Minibinder variants against a VOC family protein

The target was a VOC family protein from Pseudomonadota, possibly a single domain of it.

Target sequence: MSAIFHLSFPVRDLEEAVRFYTTVLGGVAGRREDLWADVALFGAQLTLQYVPGDVLDPMPRSRHFGATVPWHDWEKLVESLADFVEPPRIDHRGTELEQAKAIVKDPSGNLIELKAYRDTRAVLGELAQ

Starting binder sequence: MLSERERRERERRRENVEASIDFSRRMLEVLKNSPNRTPGQEVQISISESRLPQLEEYLKELQ

The two are predicted to dock like this:
């Protein structure tokens, strides 16, 4: 399964992290071991690594991962979230460049950016999905 | 007419698209069978249902 994007990162509490990525963000639990767990989220495979000593909290803002999702899905998701390091914000409101952004923090300080574009063709051009 | 290199690349793309479809279908199956879904789970269902038809159409182009 070489085409599925994979990301691995440290967490300070494995059960807490699994709950966040599954129940809160809606991911689907995959393999589980004593020291790590997989979660499928946004079409990617995340591996949550129980390595409390590697956790950075606060995480530098430049270190984040996330997804660009359809606008309606962005709205619904951010309405259900808390612990924003960058609260939901809409830039270029009222133009074709209108875009939505938010950065939420997971229980271990990892940063997740959620983005949406009002008109994907205007911003991402033909590179959009 | 595809060259040998182009044929191998097309086959790799087909395999990757098939993997993405399988991954998304498995996610969707689990999520749709989950009772008392959270807003996050509903979002993931919505995304997967939107993405699968696009992947399936692309797979036809690689046949």
């Amino acid at each position: 399964m070489s085409a599925i994007f994979h990301l691995s990162f440290p967490v300070r509490d494995l059960e807490e992290a699994v709950r966040f990525y599954t129940t809160v963000l809606g991911g689907v639990a995959g393999r589980r071991e004593d020291l790590w767990a997989d979660v499928a989220l946004f079409g990617a495979q995340l591996t949550l690594q129980y390595v409390p000593g590697d956790v950075l909290d606060p995480m530098p803002r430049s270190r984040h991962f996330g997804a660009t999702v359809p606008w309606h899905d962005w709205e619904k998701l951010v309405e259900s979230l808390a612990d924003f390091v960058e609260p939901p914000r809409i830039d270029h409101r009222g133009t074709e460049l209108e875009q939505a952004k938010a950065i939420v923090k997971d229980p271990s300080g990892n940063l997740i950016e959620l983005k949406a574009y009002r008109d994907t063709r205007a911003v991402l051009g033909e590179l959009a999905q | 007419m595809l060259s040998e290199r182009e044929r191998r690349e097309r086959e790799r793309r087909r395999e990757n698209v098939e993997a993405s479809i399988d991954f998304s279908r498995r996610m969707l199956e689990v999520l749709k069978n989950s009772p008392n879904r959270t807003p996050g789970q509903e979002v993931q269902i919505s995304i997967s249902e939107s993405r699968l038809p696009q992947l399936e159409e692309y797979l036809k182009e690689l046949q």

Nothing was tested at the bench, so every structure and every effect on binding below is a model's prediction.

The first variant made the swap R5K in the binder's first helix, where Arg5 had no lasting contact with the target. With this swap, the complex was predicted to be about as stable as before. Lys5 also stayed clear of the target, so trading one positive side chain for another probably changed little. The starting design remained the reference, the best design so far.

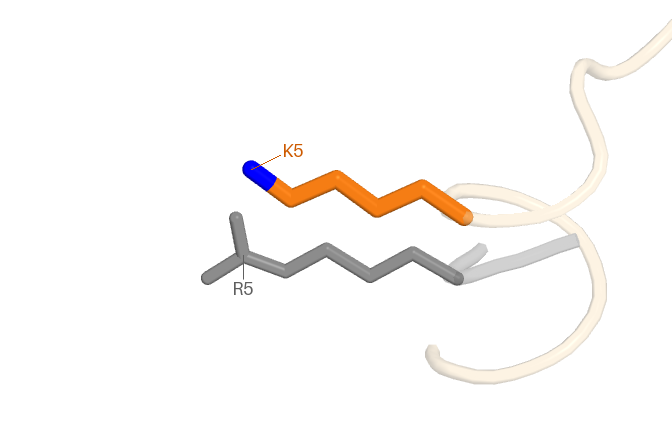
R5K, with no target residue near enough to draw; close-ups show old side chains in gray, new ones in orange and target residues in blue. Dashes in these pictures mark polar contacts in a single prediction; the text follows the consensus of the predictions, so the two can differ.

R26A shortened another first-helix arginine that had no stable contact with the target. The predicted verdict on binding was steady. Ala26 made no contact either, suggesting that the interface had no need of the long, charged side chain. The reference was unchanged.

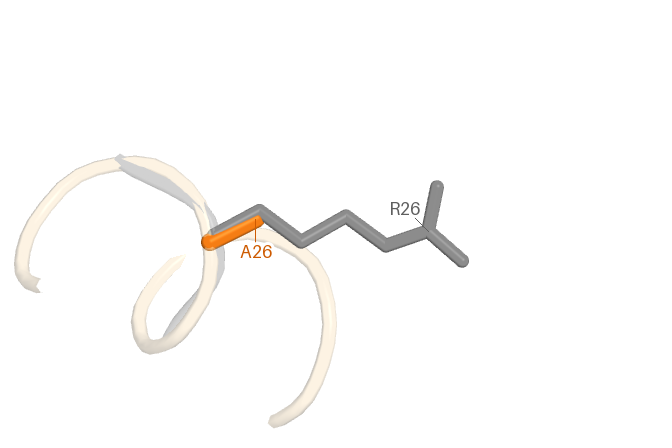
R26A, with no target residue close enough to be drawn.

N16D, M27A and T38S came together. In the first helix, Asn16 grazed the target's Ser2 and Ala3, and Met27 lay against its strand residues Val28 and Ala40. Thr38, in the loop between the helices, rested on the target's Thr23 and hydrogen-bonded to its backbone. The model's call was that binding went up. Asp16 packed against Ser2 and hydrogen-bonded to the backbone of Ala3, Ala27 kept only Val28, and Ser38 preserved the threonine's contacts. The binder's Gln44 lost a hydrogen bond to the backbone of the target's Phe42. A carboxylate is a good acceptor for a backbone NH, so Asp16 may have helped, but no swap could be credited alone. All three entered the reference.

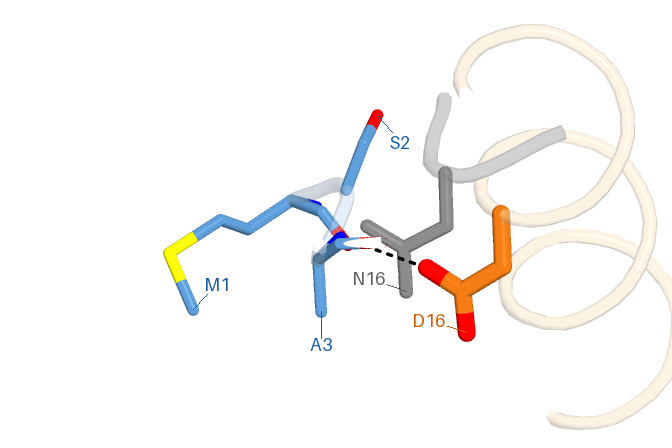
N16D beside the target's Met1, Ser2 and Ala3.

S20Q changed a first-helix serine that only brushed the target's Ile4. With this swap, predicted binding improved. Gln20 packed against Ile4 and hydrogen-bonded to the backbone of the target's Gly43. Glutamine's extra length probably let it cover the hydrophobic side chain while its amide reached a loop that serine could not. This variant became the reference.

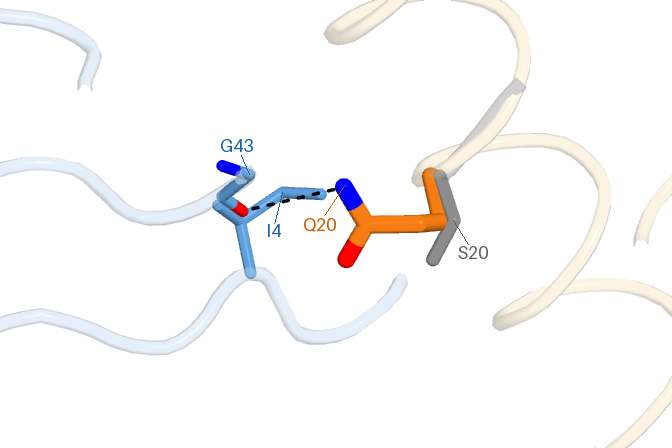
S20Q with the target's Ile4 and Gly43.

D16G was paired with I47T. Asp16 was hydrogen-bonded to the target's Ser2 and Ala3, while Ile47, in the second helix, sat against the target's Phe42, Val69 and Asp73. Following these swaps, the target was expected to be bound less well than by the reference. Gly16 hardly reached Ser2 and Ala3. Thr47 hydrogen-bonded to Asp73 but gave up the hydrophobic packing, and the binder's Gln44 regained its bond to the Phe42 backbone. The added polar contacts apparently did not make up for the losses, and glycine may also have loosened the helix. Neither swap was kept.

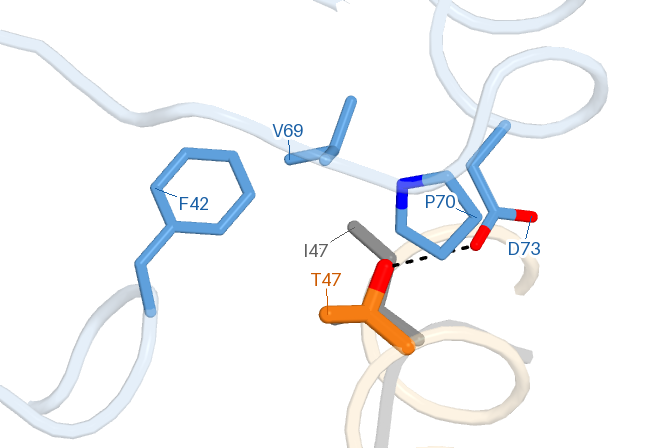
I47T with the target's Phe42, Val69, Pro70 and Asp73.

The next variant combined F23L, S24G and S46A. In the first helix, Phe23 covered the target's Ile4, Ala40, Gly43, Ala44 and Gln45, and Ser24 skimmed Gly43. In the second, Ser46 hydrogen-bonded to the target's His72 and Asp73. With these swaps, the modelled complex was less stable. Leu23 reached only Ile4 and Gly43, Gly24 lost touch with the target, and Ala46 had no hydroxyl to bond with. The binder's Ala19 picked up the target's Ile4, while its Ile47 came away from Phe42. Losing the broad aromatic ring and losing the hydroxyl were both plausible causes. The reference stood.

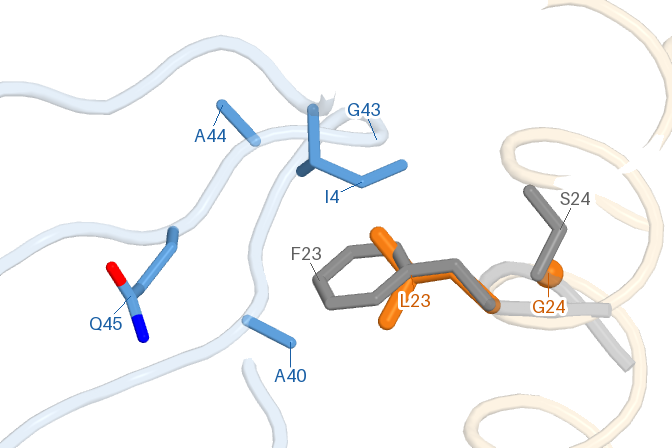
F23L and S24G with the target's Ile4, Ala40, Gly43, Ala44 and Gln45.

F23G, V30S and S38Y were tried together. Phe23 occupied the patch just described, Val30 in the same helix leaned on the target's Val28, and Ser38 held the backbone of the target's Thr23. The computed verdict was that binding worsened sharply. The model could not place this binder with confidence, so no new contacts could be read. Stripping two hydrophobic side chains while putting a bulky ring in the loop could explain the result, though their shares were unknown. The variant was dropped.

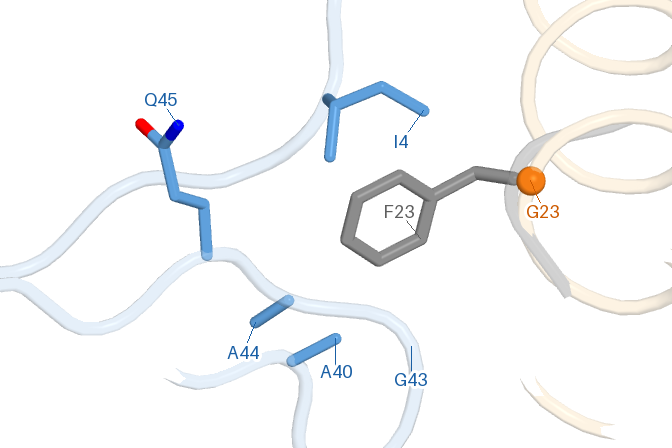
F23G, laid onto the earlier design's pose, with the target's Ile4, Ala40, Gly43, Ala44 and Gln45.

Q41R and V43R both fell in the second helix. Gln41 rested on the target's Gly26, and Val43 fitted against Asp73, Lys76 and Leu77 on a target helix. Here the predicted call was that binding went far down. No reliable docked arrangement emerged. Arg43 might have paired with Asp73, but it would also have brought a long, positive side chain next to Lys76 and the hydrophobic Leu77. Arg41 could have contributed too, and neither swap was retained.

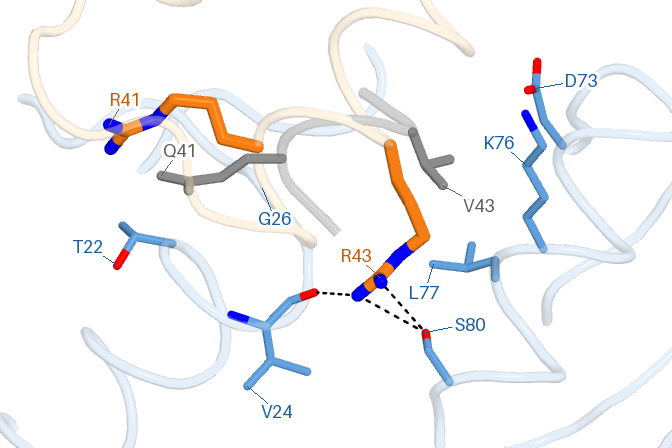
V43R and Q41R with the target's Thr22, Val24, Gly26, Asp73, Lys76, Leu77 and Ser80.

P39K and V43I followed. Pro39, at the start of the second helix, made only glancing contact with the target's Ser80, and Val43 still met Asp73, Lys76 and Leu77. As for this pair, binding was predicted to improve. Lys39 packed against Ser80, Ile43 lay on Lys76 and Leu77 but no longer Asp73, and the binder's Ile47 gained the target's Pro70. Isoleucine keeps valine's branched, hydrophobic character with a little more bulk, which may have suited Leu77 and the carbon chain of Lys76. The lysine's longer reach could equally have mattered. Both swaps joined the reference.

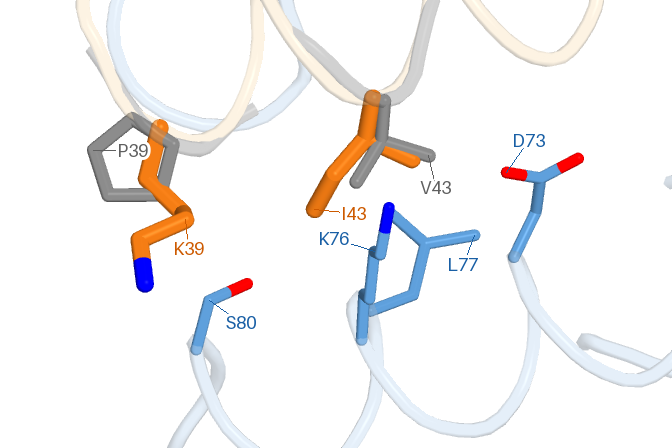
V43I and P39K with the target's Asp73, Lys76, Leu77 and Ser80.

Another variant carried R12Q, E15K and Q63S. Arg12 in the first helix and Gln63 at the binder's C-terminus had no persistent target contacts, while Glu15 hydrogen-bonded through its own backbone to the target's Ser2. Following these swaps, the target was predicted to be bound about as well as by the reference. Lys15 kept the bond, as expected of a main-chain contact, and Ser63 stayed away from the target. Gln12 gained a hydrogen bond to the backbone of the target's Met1 with no evident benefit, perhaps because a chain end tends to be mobile and exposed to water. The reference stayed as it was.

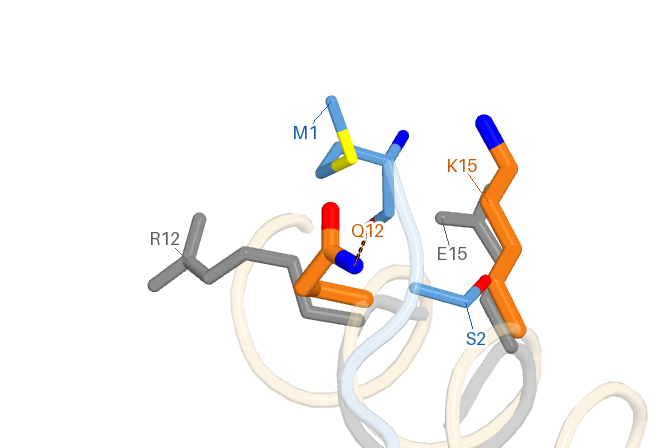
E15K and R12Q with the target's Met1 and Ser2.

A27L enlarged the first-helix alanine that touched the target's Val28. With this swap, the complex was expected to be less stable. Leu27 packed against both Val28 and Ala40, much as the original methionine had, so the contacts alone did not explain the decline. One reading was that a large side chain here kept the helix from settling against the target. That would fit the earlier gain when M27A arrived with other swaps. Ala27 was retained.

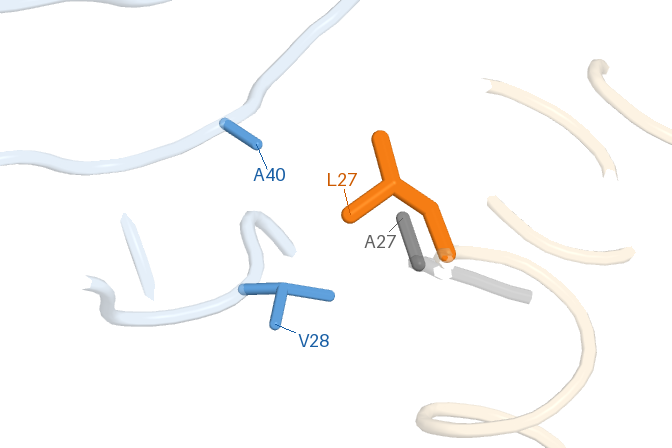
A27L with the target's Val28 and Ala40.

L31E, G40E and I43M were made at once. Leu31, late in the first helix, lay on the target's Val28. In the second helix, Gly40 lightly touched the target's stretch from Thr23 to Gly26, and Ile43 sat on Lys76 and Leu77. The predicted verdict was much worse binding. No trustworthy placement of the binder was found. Glu31 would have put a charge against a hydrophobic side chain, Glu40 may have found no room where glycine had been, and Met43 lacked isoleucine's compact branching. These possibilities could not be separated, and the reference held.

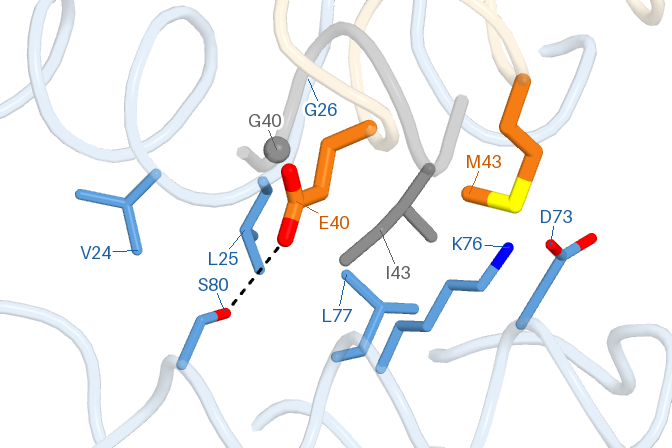
G40E and I43M with the target's Val24, Leu25, Gly26, Asp73, Lys76, Leu77 and Ser80.

S34L replaced a serine in the binder's connecting loop that had no regular contact with the target. The model's call for binding was flat. Leu34 found no partner either, and a hydrophobic side chain presumably adds little without a surface to bury it against. The swap was not carried forward.

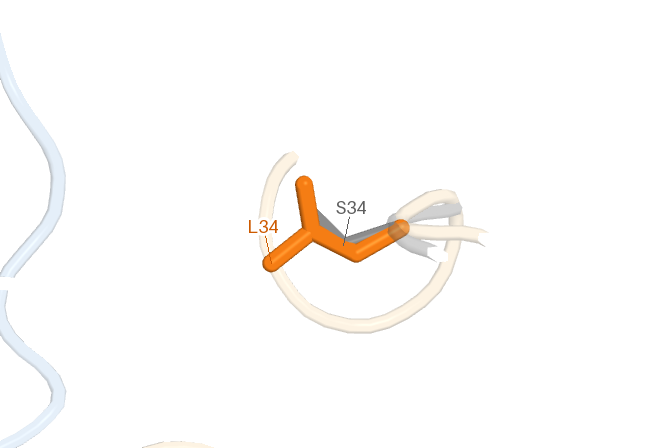
S34L, with no target residue close enough to be drawn.

S24Y, S38E and Q41M came next. Ser24 just reached the target's Gly43, Ser38 packed on Thr23 and bonded to its backbone, and Gln41 rested on Gly26. With this set, predicted binding suffered badly. Tyr24 packed against Gly43, but Glu38 touched Thr23 without the hydrogen bond, and Met41 only grazed the target's Thr22 and Gly26. The binder's Ile47 also lost the target's Pro70. Serine and threonine can donate a hydrogen bond to a backbone carbonyl, whereas charged glutamate cannot, so position 38 was a likely contributor, though not an isolated one. None of the swaps was kept.

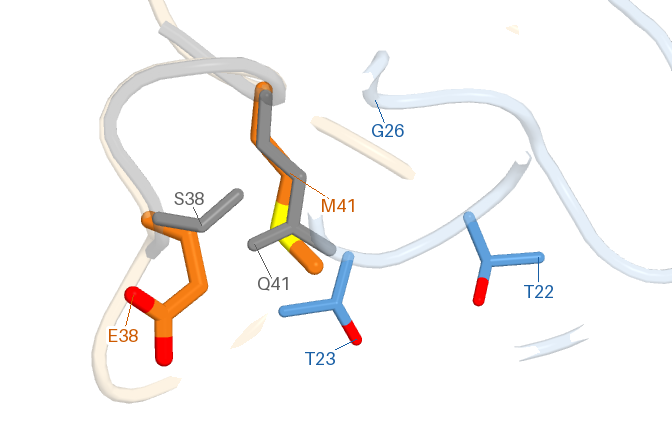
Q41M and S38E with the target's Thr22, Thr23 and Gly26.

R25E reversed the charge of a first-helix residue with no sustained target contact. Following this swap, the target was expected to be bound about as well as by the reference. Glu25 likewise stayed off the target, which probably explained why its charge mattered so little. The reference kept Arg25.

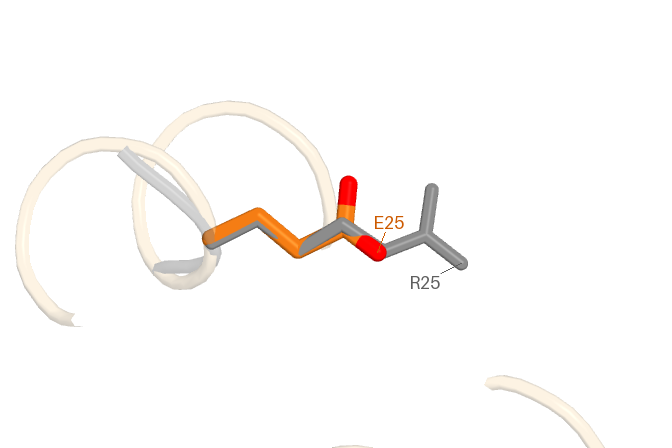
R25E, with no target residue close enough to be drawn.

S24R, Q41A and I47K formed another variant. Ser24 lay at the edge of the target's Gly43, Gln41 covered Gly26, and Ile47 packed against Val69, Pro70 and Asp73. With these swaps, the complex was predicted to be far less stable. The model gave no dependable binding position. Lys47 would have brought a charge to a partly hydrophobic patch, even with Asp73 nearby, while Ala41 may have been too short and Arg24 too large. Any of these could have contributed, and the variant was set aside.

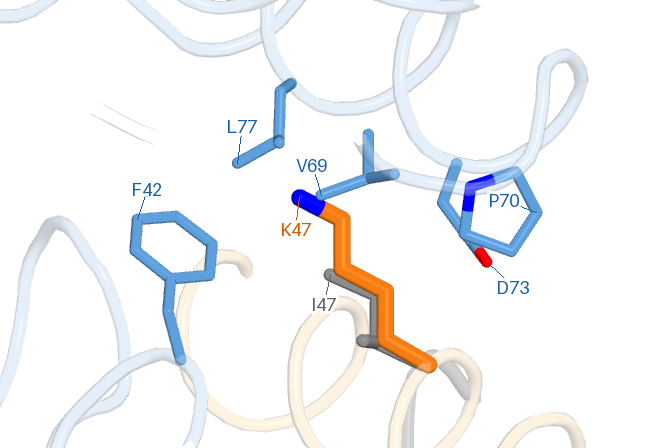
I47K, laid onto the earlier design's pose, with the target's Phe42, Val69, Pro70, Asp73 and Leu77.

D16R, L31I and S46A were combined. Asp16 hydrogen-bonded to the backbone of the target's Ala3, Leu31 lay on Val28, and Ser46 hydrogen-bonded to Asp73. The computed verdict was that binding worsened greatly. Arg16 barely met the target's Ser2 and Ala46 barely met Asp73, so both hydrogen bonds were gone. Ile31 still packed against Val28, and the binder's Tyr58 picked up the target's Leu127. The lost bonds were the likeliest explanation, since arginine cannot stand in for aspartate as an acceptor and alanine has no hydroxyl. The reference was unchanged.

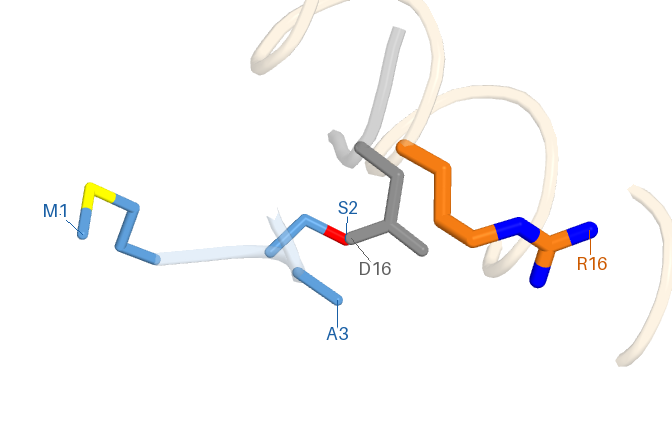
D16R with the target's Met1, Ser2 and Ala3.

The best design overall was the reference reached with P39K and V43I, which also carried N16D, S20Q, M27A and T38S. Its predicted binding was far better than that of the starting design, and its interface was modelled with confidence.

Final binder sequence: MLSERERRERERRREDVEAQIDFSRRALEVLKNSPNRSKGQEIQISISESRLPQLEEYLKELQ

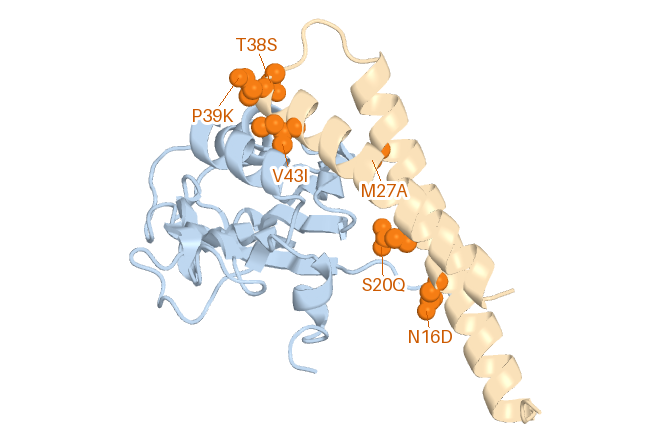
The whole final complex, with the target in pale blue, the binder in pale orange and side chains that differ from the start as orange spheres.

Along the binder's first helix, the predictions favored an acceptor such as Asp16 for the backbone of the target's Ala3, and Gln20 to span the target's Ile4 and Gly43. They favored the broad ring of Phe23 over Ile4, Ala40, Gly43 and Ala44, and a small Ala27 with hydrophobic Val30 and Leu31 around Val28. In the loop, a small hydroxyl side chain at binder position 38 suited the backbone of the target's Thr23.

Along the second helix, they favored Lys39 by the target's Ser80, Gly40 where the chains came close, and Gln41 on Gly26. Branched, hydrophobic Ile43 suited the target's Lys76 and Leu77, as Ile47 did Val69 and Pro70, while Ser46 supplied a hydroxyl for Asp73. The binder's Gln44, which bonded to the backbone of the target's Leu25, was never swapped.

The predictions argued against leucine at binder position 27, and against variants that shrank Phe23, replaced Asp16, Gln41 or Ser46, enlarged residue 38 or 40, or put a charge at 31, 43 or 47. Among these interface preferences, only Gln20 over serine and Ala27 over leucine rested on single swaps, and the rest were inferred from combinations and contacts. The swaps tried at binder positions 5, 12, 15, 25, 26, 34 and 63 made little predicted difference.